# Designing an antibody against a Verrucomicrobiae plasmid stabilization protein

Target: MLDFQFHPEADREADHEFDYLRIHGGDIVASRFLDALEHAIHSCRSHPLLYRMFDKNIRRVILHKPFGEYYLPFVVLDKTIYILAVAHAKRKPFYWRDRLGDTKSL

Starting antibody Fv, each chain numbered sequentially: VH: QVQLVQSGAEMKKPGSSVKVSCKASGGSFISHEYDWVRQAPGQGLEWMGGIVPLLREAKYAEKFQGRLTITADRATNTAYMELSSLRFEDTAIYYCARDAKYTSKSSYYDYWGQGTLVTVSS VL: DIVMTQSPLSLPVTPGEPASISCRSNQSLVKSNGKTLLNWYLQRPGQSPQVLIYFASNRYPGVPDRFSGSGSGTDFTLKISRVEAEDVGVYYCMQSLQLPYTFGPGTKVDIK

The two are predicted to dock like this:
Amino acid sequence: MLDFQFHPEADREADHEFDYLRIHGGDIVASRFLDALEHAIHSCRSHPLLYRMFDKNIRRVILHKPFGEYYLPFVVLDKTIYILAVAHAKRKPFYWRDRLGDTKSL
Amino acid sequence: QVQLVQSGAEMKKPGSSVKVSCKASGGSFISHEYDWVRQAPGQGLEWMGGIVPLLREAKYAEKFQGRLTITADRATNTAYMELSSLRFEDTAIYYCARDAKYTSKSSYYDYWGQGTLVTVSS
Amino acid sequence: DIVMTQSPLSLPVTPGEPASISCRSNQSLVKSNGKTLLNWYLQRPGQSPQVLIYFASNRYPGVPDRFSGSGSGTDFTLKISRVEAEDVGVYYCMQSLQLPYTFGPGTKVDIK
Repeated sequence: MLDFQFHPEADREADHEFDYLRIHGGDIVASRFLDALEHAIHSCRSHPLLYRMFDKNIRRVILHKPFGEYYLPFVVLDKTIYILAVAHAKRKPFYWRDRLGDTKSL
Repeated sequence: QVQLVQSGAEMKKPGSSVKVSCKASGGSFISHEYDWVRQAPGQGLEWMGGIVPLLREAKYAEKFQGRLTITADRATNTAYMELSSLRFEDTAIYYCARDAKYTSKSSYYDYWGQGTLVTVSS
Repeated sequence: DIVMTQSPLSLPVTPGEPASISCRSNQSLVKSNGKTLLNWYLQRPGQSPQVLIYFASNRYPGVPDRFSGSGSGTDFTLKISRVEAEDVGVYYCMQSLQLPYTFGPGTKVDIK
């Protein structure tokens, strides 16, 4: 499996969404969100080429239900999955695109 | 600000086990790696192992395989180490340390816990 | 295992004078992306370690600019341009390139 790394803003989004779901949906829902996130990351690390490019060199994975409105845009750099965002589909498309420039710090 | 607060000092007999906690606050928990590093009296630093709580993936130095267990509780933002079959040479200060990069691979430790003295004596 | 060495192991200093600590690895610490995974930590008496320098030469935010790191591949140096009393402690280099992560034996910096 490849290594992985969150962009700092992606990490903040994961924590924020976990906290939101815990407060409004309870501990079980929040834990299931983390399980869905873990599963999506594992899939990208195991089978990165399964996810075709949808914007330049950026790929995406969609979290399994009931979290299908969340997706992880990512790139493959130097045998590392670099996760640009933990994005909700209702947010402005490609709002995370500028984060790609930060990958040169890897 | 990120803080790592460890459980208190332990007095243990040979052959017993110890479990040390490391509670993180003030930052993200689940995506960072949390490592355990020990320091015997008057000695240097020794890496023991670590975990990424999101992935529930633990890694161990070979010398601790079989008697060290590292876990994380994602609900309480707490990492744990448990060292079994304690020996006199396990007397040390045990530190938890957070990897600054959001990765399954450590890069450098930006925050350290205050340390937990474990004394193994008869 | 990557073996890390340091010299000197003990470094008595006079405040106001420069100090230099050497660290060497038995393998290159350069990752495939060009980053050098060599870090420096200071452990002051009775305290936890704290990061000074990451990736061989980058000063961690808040670390005074009298500390600098340099080196390449297998040979690394930490310099203190003018030692101050609060710089007393043990300095460790560490590689985080491959498991198990390993530290140098430490360099104890003391006032003469």

Every structure and binding outcome here is computed, and none has been measured.

## The heavy-chain loops

Heavy-chain Gly27 grazes target Asp15, while heavy-chain Leu54 rests against target Phe6, Leu37 and Glu38. Would serine in place of Gly27, with valine in place of Leu54, be expected to raise or lower binding?

Prediction: Lower it, with no reliable pose found. Valine may be too short for this hydrophobic patch, though either mutation could be responsible.

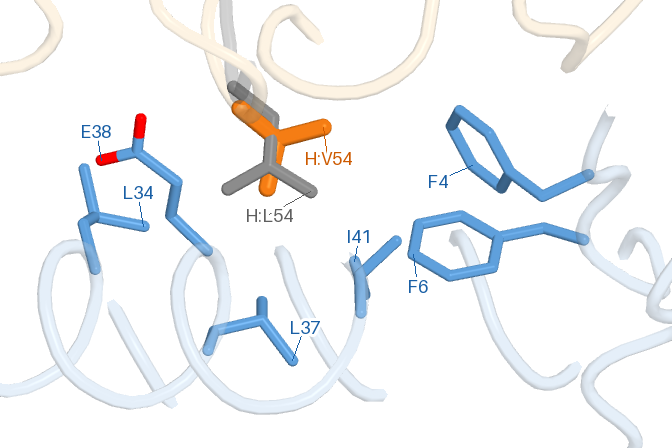
Valine in place of heavy-chain Leu54 near target Phe6, Leu37 and Glu38, with the old side chain gray, the new one orange and target residues blue. Only one of the repeated predictions is pictured each time, with dashes for its possible hydrogen bonds; some don't hold up in repeat predictions, and the text doesn't count them.

Heavy-chain Ser31 touches target Phe6 and hydrogen-bonds to target Asp11. Is a variant with aspartate in its place predicted to bind better?

Prediction: No, far worse. The model cannot place the antibody confidently, plausibly because the new carboxylate repels Asp11.

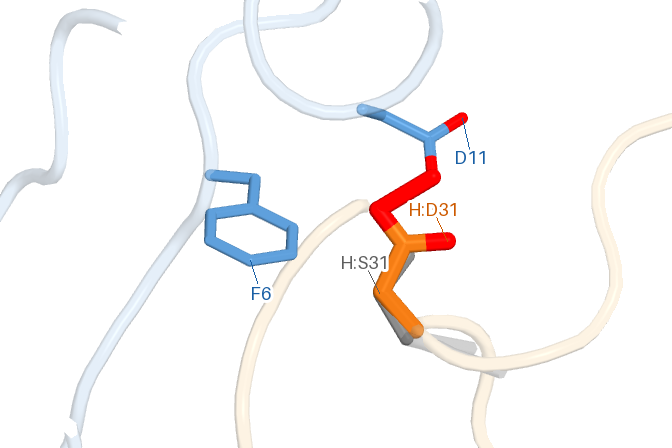
Aspartate in place of heavy-chain Ser31, beside target Phe6 and Asp11.

Heavy-chain Ser28 hydrogen-bonds to target Asp11 and, through backbone, to Asp15. Heavy-chain Thr103 bonds to target Phe4's backbone and touches Gln5. With glycine in place of both, does the variant or the starting antibody bind more tightly in the model?

Prediction: The variant, by far, and it becomes the working design. Both glycines only brush the target, so their contacts don't explain the gain. Added flexibility may help the loops settle.

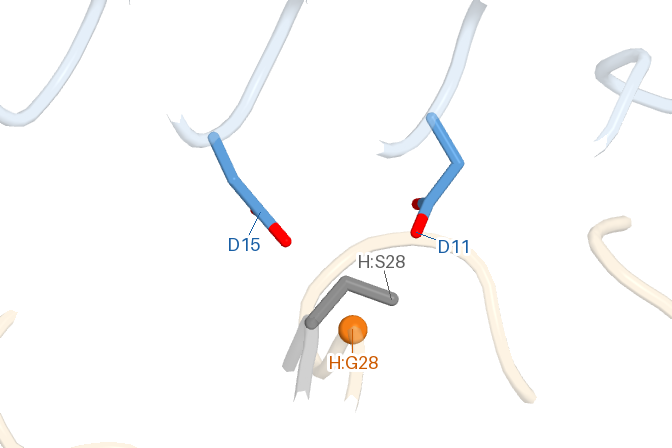
Glycine in place of heavy-chain Ser28, near target Asp11 and Asp15.

Would leucine in place of heavy-chain Ser31, still against target Phe6 and Asp11, be expected to raise or lower binding?

Prediction: Lower it. Leucine reaches target Phe4 as well but cannot supply the hydrogen bond, which probably matters. Heavy-chain Leu54 also leaves Phe6, and heavy-chain Glu57 loses its salt bridge to target Arg45.

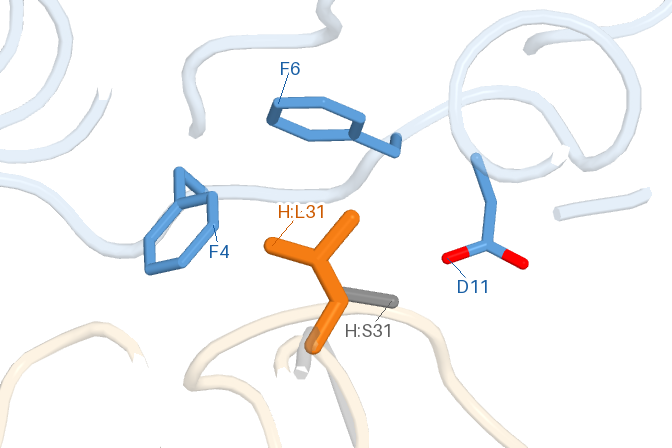
Leucine in place of heavy-chain Ser31, with target Phe4, Phe6 and Asp11.

Heavy-chain Arg56 forms salt bridges with target Asp35 and Glu38. Heavy-chain Tyr102 pairs backbones with target Phe6 and contacts Phe6, Pro8 and Asp11, while neighboring Gly103 skims target Phe4 and Gln5. Is proline in place of Arg56, serine in place of Tyr102 and glutamate in place of Gly103 predicted to improve binding?

Prediction: No, it is far worse, and no dependable pose emerges. Serine may cover too little surface, or glutamate may suit this acidic region poorly; the effects cannot be separated.

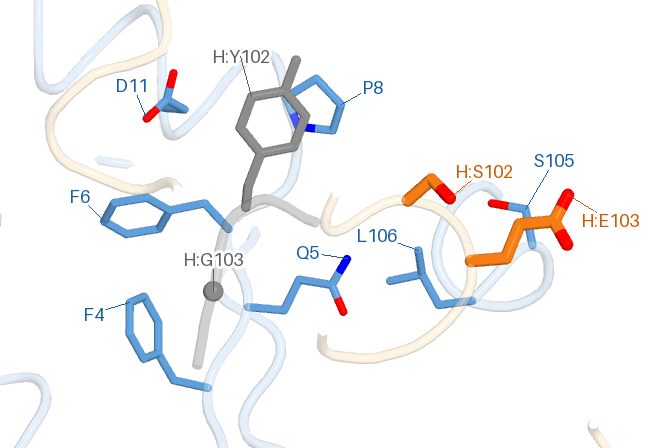
Serine in place of heavy-chain Tyr102 and glutamate in place of Gly103, laid onto the earlier pose near target Phe4, Gln5, Phe6, Pro8 and Asp11.

Put glutamine in place of heavy-chain Ser31, the hydrogen-bond partner of target Asp11. Which is modelled to bind more tightly, this variant or the working design?

Prediction: The working design, by a wide margin. Glutamine keeps both that bond and the contact with target Phe6, so a hydrogen bond alone seems insufficient. The longer side chain may fit awkwardly.

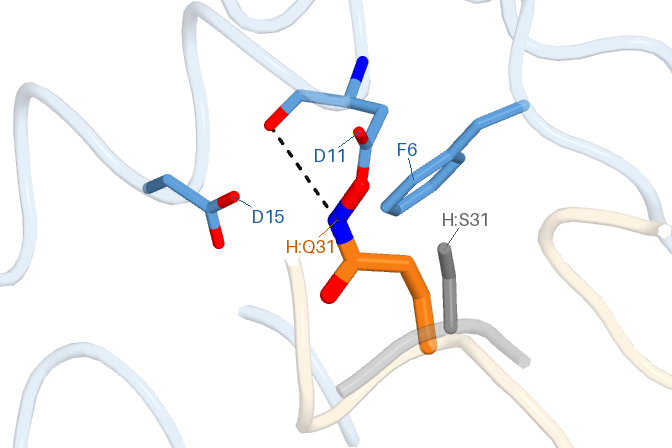
Glutamine in place of heavy-chain Ser31, with target Phe6, Asp11 and Asp15.

## The target's N-terminal strand and its surroundings

Heavy-chain Gly103 lies lightly against target Phe4 and Gln5. Heavy-chain Ser104 touches Phe4, pairs backbones with it, and also hydrogen-bonds to that backbone and to target Asp3. Would aspartate in place of Gly103, with tyrosine in place of Ser104, be expected to raise or lower binding?

Prediction: Lower it sharply. Aspartate makes a backbone hydrogen bond with Gln5, but tyrosine lands on target Leu77, Thr80, Tyr82 and Leu106, and heavy-chain Tyr102 loses Phe6 and Pro8. The loop appears pulled out of its strand pairing.

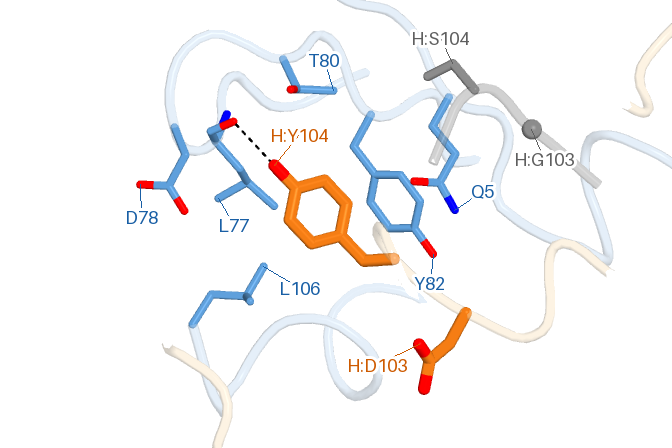
Tyrosine in place of heavy-chain Ser104 and aspartate in place of Gly103, near target Gln5, Leu77, Thr80 and Tyr82, with the old binder laid onto the new pose.

Is glycine in place of heavy-chain Ser104, removing the side chain that meets target Asp3 and Phe4, predicted to bind better?

Prediction: No, much worse. Only the backbone pairing with Phe4 survives, suggesting that the serine hydroxyl is an important anchor.

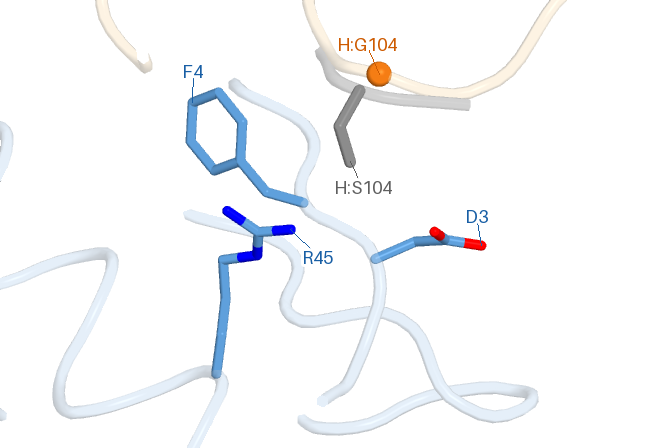
Glycine in place of heavy-chain Ser104, with target Asp3, Phe4 and Arg45.

Now tyrosine alone goes in place of heavy-chain Ser104, against target Asp3 and Phe4. Does the model favor this variant or the working design?

Prediction: The working design, strongly. Tyrosine keeps the backbone pairing and touches target Arg45, and heavy-chain Leu55 gains target Ile41. Yet serine's other hydrogen bonds vanish, presumably because the new hydroxyl sits too far out.

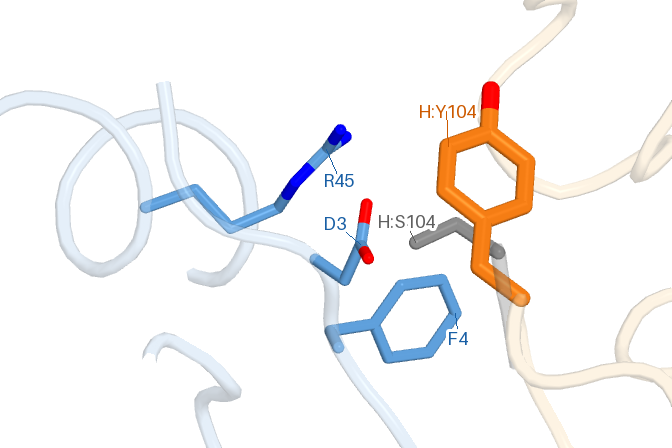
Tyrosine in place of heavy-chain Ser104, with target Asp3, Phe4 and Arg45.

Heavy-chain Val52 just reaches target Phe4, and light-chain Ser32 hydrogen-bonds to target Asp78. Would alanine in place of Val52, with phenylalanine in place of Ser32, be expected to raise or lower binding?

Prediction: Lower it greatly. Alanine makes no lasting contact, and phenylalanine lies against target Asp78 and Lys79 without the bond. A nonpolar ring may suit that charged loop poorly, though alanine could also weaken its own loop's support.

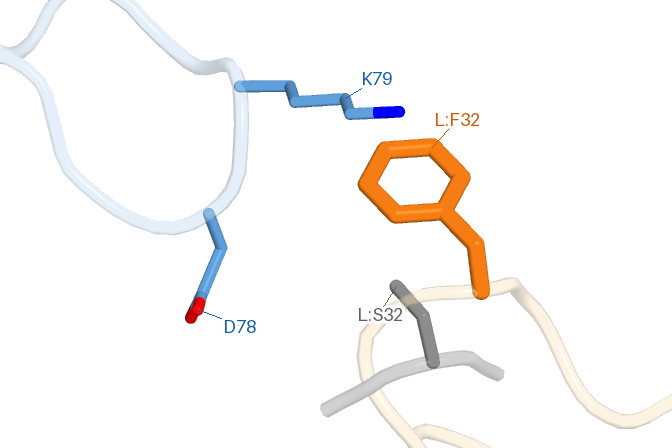
Phenylalanine in place of light-chain Ser32, beside target Asp78 and Lys79.

Is phenylalanine in place of heavy-chain Ser104, which bonds to target Asp3 and Phe4, predicted to make the better binder?

Prediction: No, a far poorer one. Heavy-chain Leu55 again gains target Ile41, but position 104 keeps only its backbone pairing, and heavy-chain Lys105 leaves Asp3. The site seems to need a short, polar side chain.

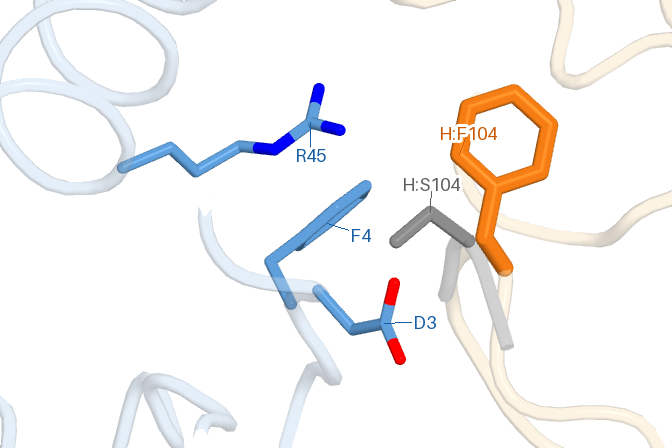
Phenylalanine in place of heavy-chain Ser104, with target Asp3, Phe4 and Arg45.

## Around target Phe6 and Asp11

Heavy-chain Tyr102 pairs backbones with target Phe6 and lies against Phe6, Pro8 and Asp11. With leucine in its place, is the variant or the working design predicted to bind more tightly?

Prediction: The variant, so leucine is carried forward. It retains the backbone pairing and the Pro8 and Asp11 contacts, but no longer packs against Phe6. Heavy-chain Glu57 and Arg74 lose salt bridges to target Arg45 and Glu38 respectively, and light-chain Ser32 releases target Asp78. These losses leave the gain unexplained.

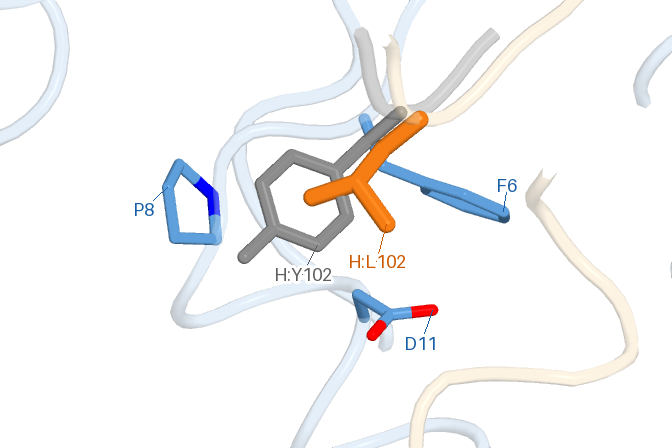
Leucine in place of heavy-chain Tyr102, with target Phe6, Pro8 and Asp11.

Heavy-chain Ser31 still meets target Phe6 and Asp11, and heavy-chain Lys101 hydrogen-bonds to target Leu106's backbone. Would threonine in place of Ser31, with isoleucine in place of Lys101, be expected to raise or lower binding?

Prediction: Lower it. Threonine preserves serine's contacts, while isoleucine trades the Leu106 bond for contact with target Gln5. Heavy-chain Arg56 and Arg74 gain salt bridges to target Glu38, but heavy-chain Leu54 slips off target Phe6 and Leu34, a possibly costly exchange.

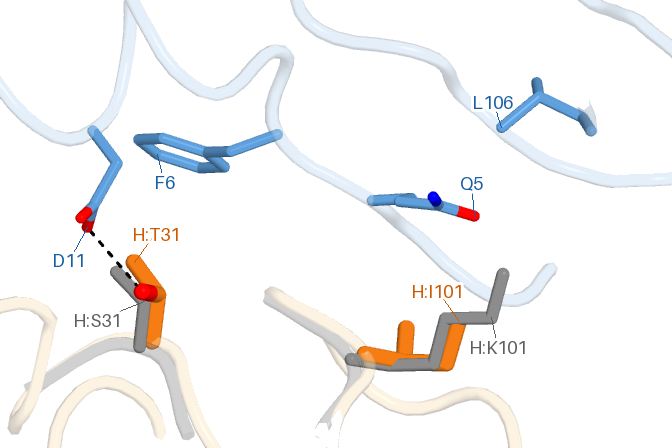
Threonine in place of heavy-chain Ser31 and isoleucine in place of Lys101, with target Gln5, Phe6, Asp11 and Leu106.

Is threonine in place of heavy-chain Ser31, beside target Phe6 and Asp11, predicted to bind better on its own?

Prediction: No, worse. Serine's contacts persist, the same salt bridges form and heavy-chain Val52 gains target Phe4, but heavy-chain Leu54 again leaves target Leu34. Even an extra methyl group may disturb the neighboring packing.

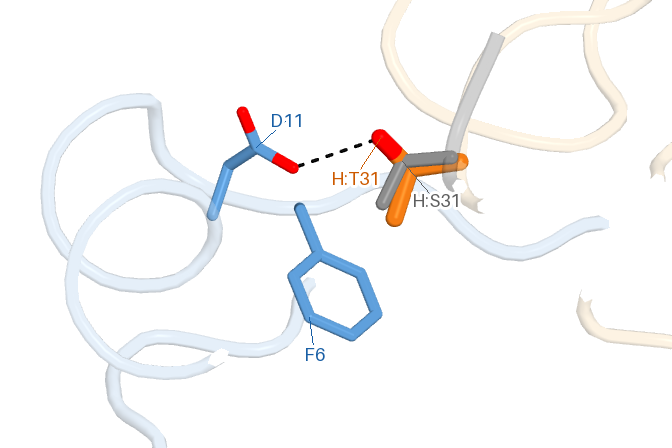
Threonine in place of heavy-chain Ser31, with target Phe6 and Asp11.

Heavy-chain Arg56 forms a salt bridge with target Asp35. Heavy-chain Leu102 pairs with target Phe6 and touches Pro8 and Asp11, while heavy-chain Lys105 contacts target Asp3 and Thr80. Given proline in place of Arg56, arginine in place of Leu102 and threonine in place of Lys105, does the model favor the variant or the working design?

Prediction: The variant, and all three mutations are kept. Arginine preserves leucine's contacts and adds a salt bridge to Asp11. Threonine touches Asp3 and hydrogen-bonds to target Gln5, and proline rests on target Glu38. The new polar bonds may outweigh the lost salt bridge, but no single mutation can be credited.

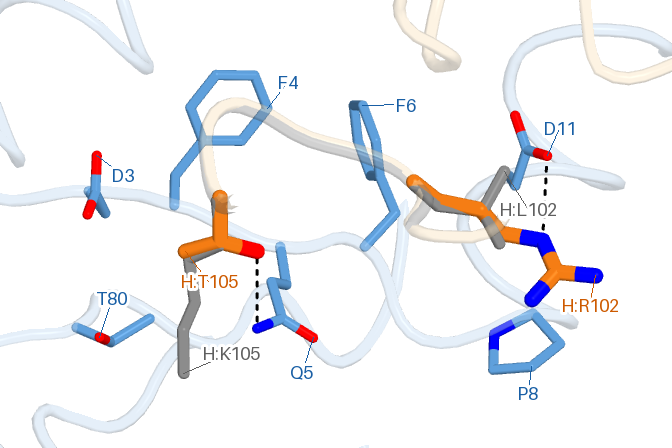
Arginine in place of heavy-chain Leu102 and threonine in place of Lys105, with target Asp3, Gln5, Phe6, Pro8 and Asp11.

## The hydrophobic patch and its rim

Heavy-chain Leu54 nestles among target Phe6, Leu34, Leu37 and Glu38. Heavy-chain Arg102 pairs with Phe6, touches target Pro8 and forms a salt bridge with Asp11. Would tyrosine in place of both be expected to raise or lower binding?

Prediction: Lower it substantially. Tyr54 reaches target Phe4 and Ile41 but loses Leu34, and heavy-chain Pro56 leaves Glu38. Tyr102 packs against Phe6 without the salt bridge. Either mutation could contribute.

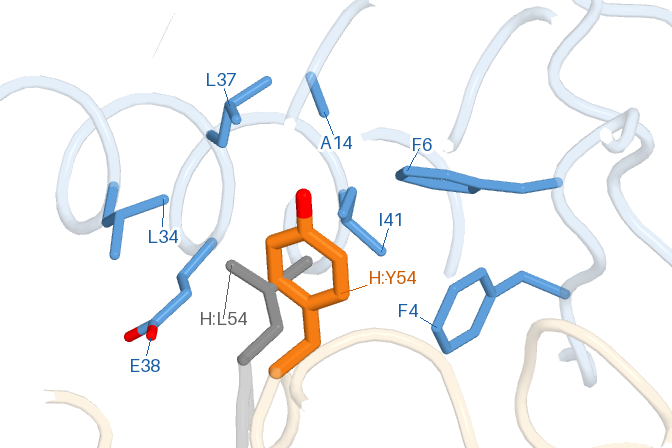
Tyrosine in place of heavy-chain Leu54, with target Phe4, Phe6, Leu34, Leu37, Glu38 and Ile41.

On the heavy chain, Gly27 grazes target Asp15, Ser31 meets target Phe6 and Asp11, and Gly103 skims target Phe4 and Gln5. Is tyrosine in place of Gly27, asparagine in place of Ser31 and leucine in place of Gly103 predicted to improve binding?

Prediction: No, it is far worse, with no trustworthy pose. Each side chain grows, so crowding is plausible, though its source is unclear.

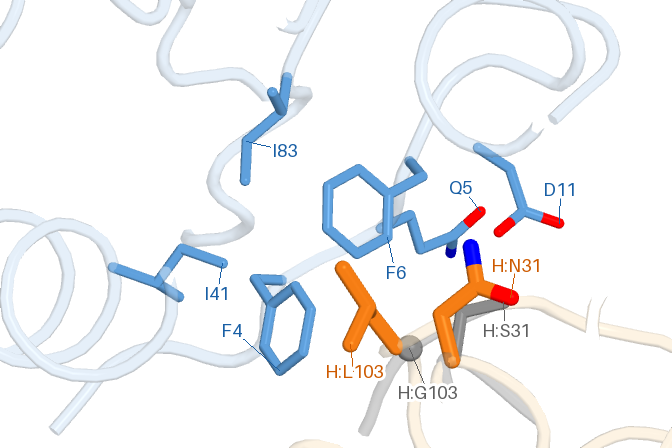
Asparagine in place of heavy-chain Ser31 and leucine in place of Gly103, laid onto the earlier pose near target Phe4, Gln5, Phe6 and Asp11.

Take only tyrosine in place of heavy-chain Leu54, which contacts target Phe6, Leu34, Leu37 and Glu38. Is the variant or the working design expected to bind more tightly?

Prediction: The working design, by far. Tyrosine keeps Phe6 and Leu37 and gains target Ile41, but gives up Leu34 and Glu38. The ring probably matches this patch less well than leucine does.

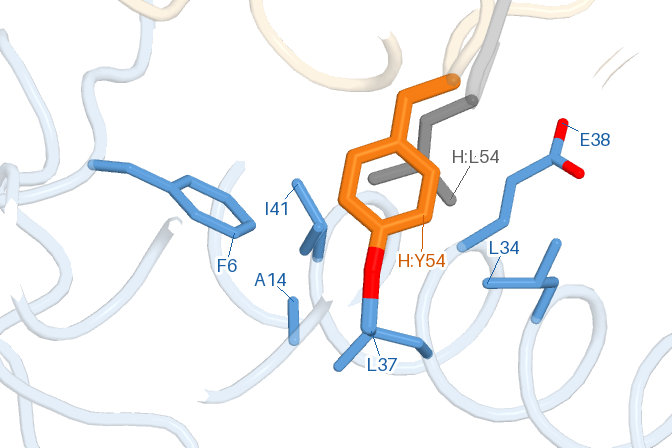
Tyrosine in place of heavy-chain Leu54, with target Phe6, Leu34, Leu37, Glu38 and Ile41.

## What the target wants

The best design overall carries heavy-chain Gly28, Pro56, Arg102, Gly103 and Thr105. It has a confidently modelled interface and is predicted to bind far better than the starting antibody.

Its sequence: VH: QVQLVQSGAEMKKPGSSVKVSCKASGGGFISHEYDWVRQAPGQGLEWMGGIVPLLPEAKYAEKFQGRLTITADRATNTAYMELSSLRFEDTAIYYCARDAKRGSTSSYYDYWGQGTLVTVSS VL: DIVMTQSPLSLPVTPGEPASISCRSNQSLVKSNGKTLLNWYLQRPGQSPQVLIYFASNRYPGVPDRFSGSGSGTDFTLKISRVEAEDVGVYYCMQSLQLPYTFGPGTKVDIK

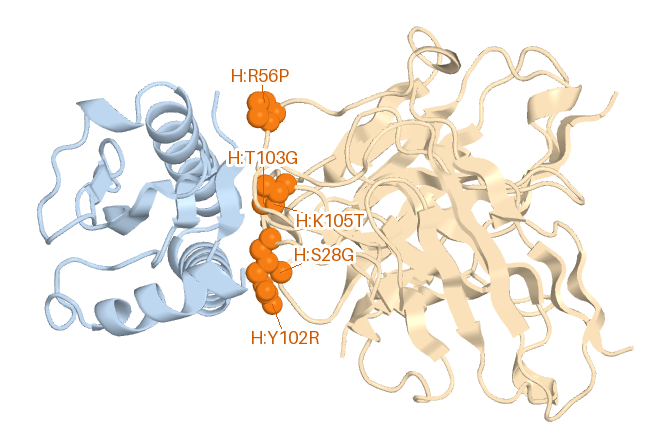
The whole final complex, with the target pale blue, the binder pale orange and side chains that differ from the start as orange spheres.

The predictions favor a heavy-chain CDR3 that pairs with the target's N-terminal strand, through the backbones of position 102 with target Phe6 and position 104 with target Phe4. Position 104 wants serine, whose hydroxyl can reach target Asp3 and the strand backbone. At 102, leucine is preferred to tyrosine. Arginine there, facing target Asp11, is favored as part of a set with Pro56 and Thr105, just as Gly28 and Gly103 are favored as a pair.

Elsewhere on the heavy chain, the predictions favor the small, polar Ser31 beside target Asp11, and the branched, nonpolar Leu54 among target Phe6, Leu34 and Leu37. Heavy-chain Ile30, Leu55 and Arg74 support the modelled interface at target Leu34, Phe4 and Asp35 respectively, while heavy-chain Lys101 and light-chain Lys35 bond to target Leu106's backbone.

The predictions argue against negative charge or extra bulk at heavy-chain position 31, glycine or aromatic rings at 104, and tyrosine at 54.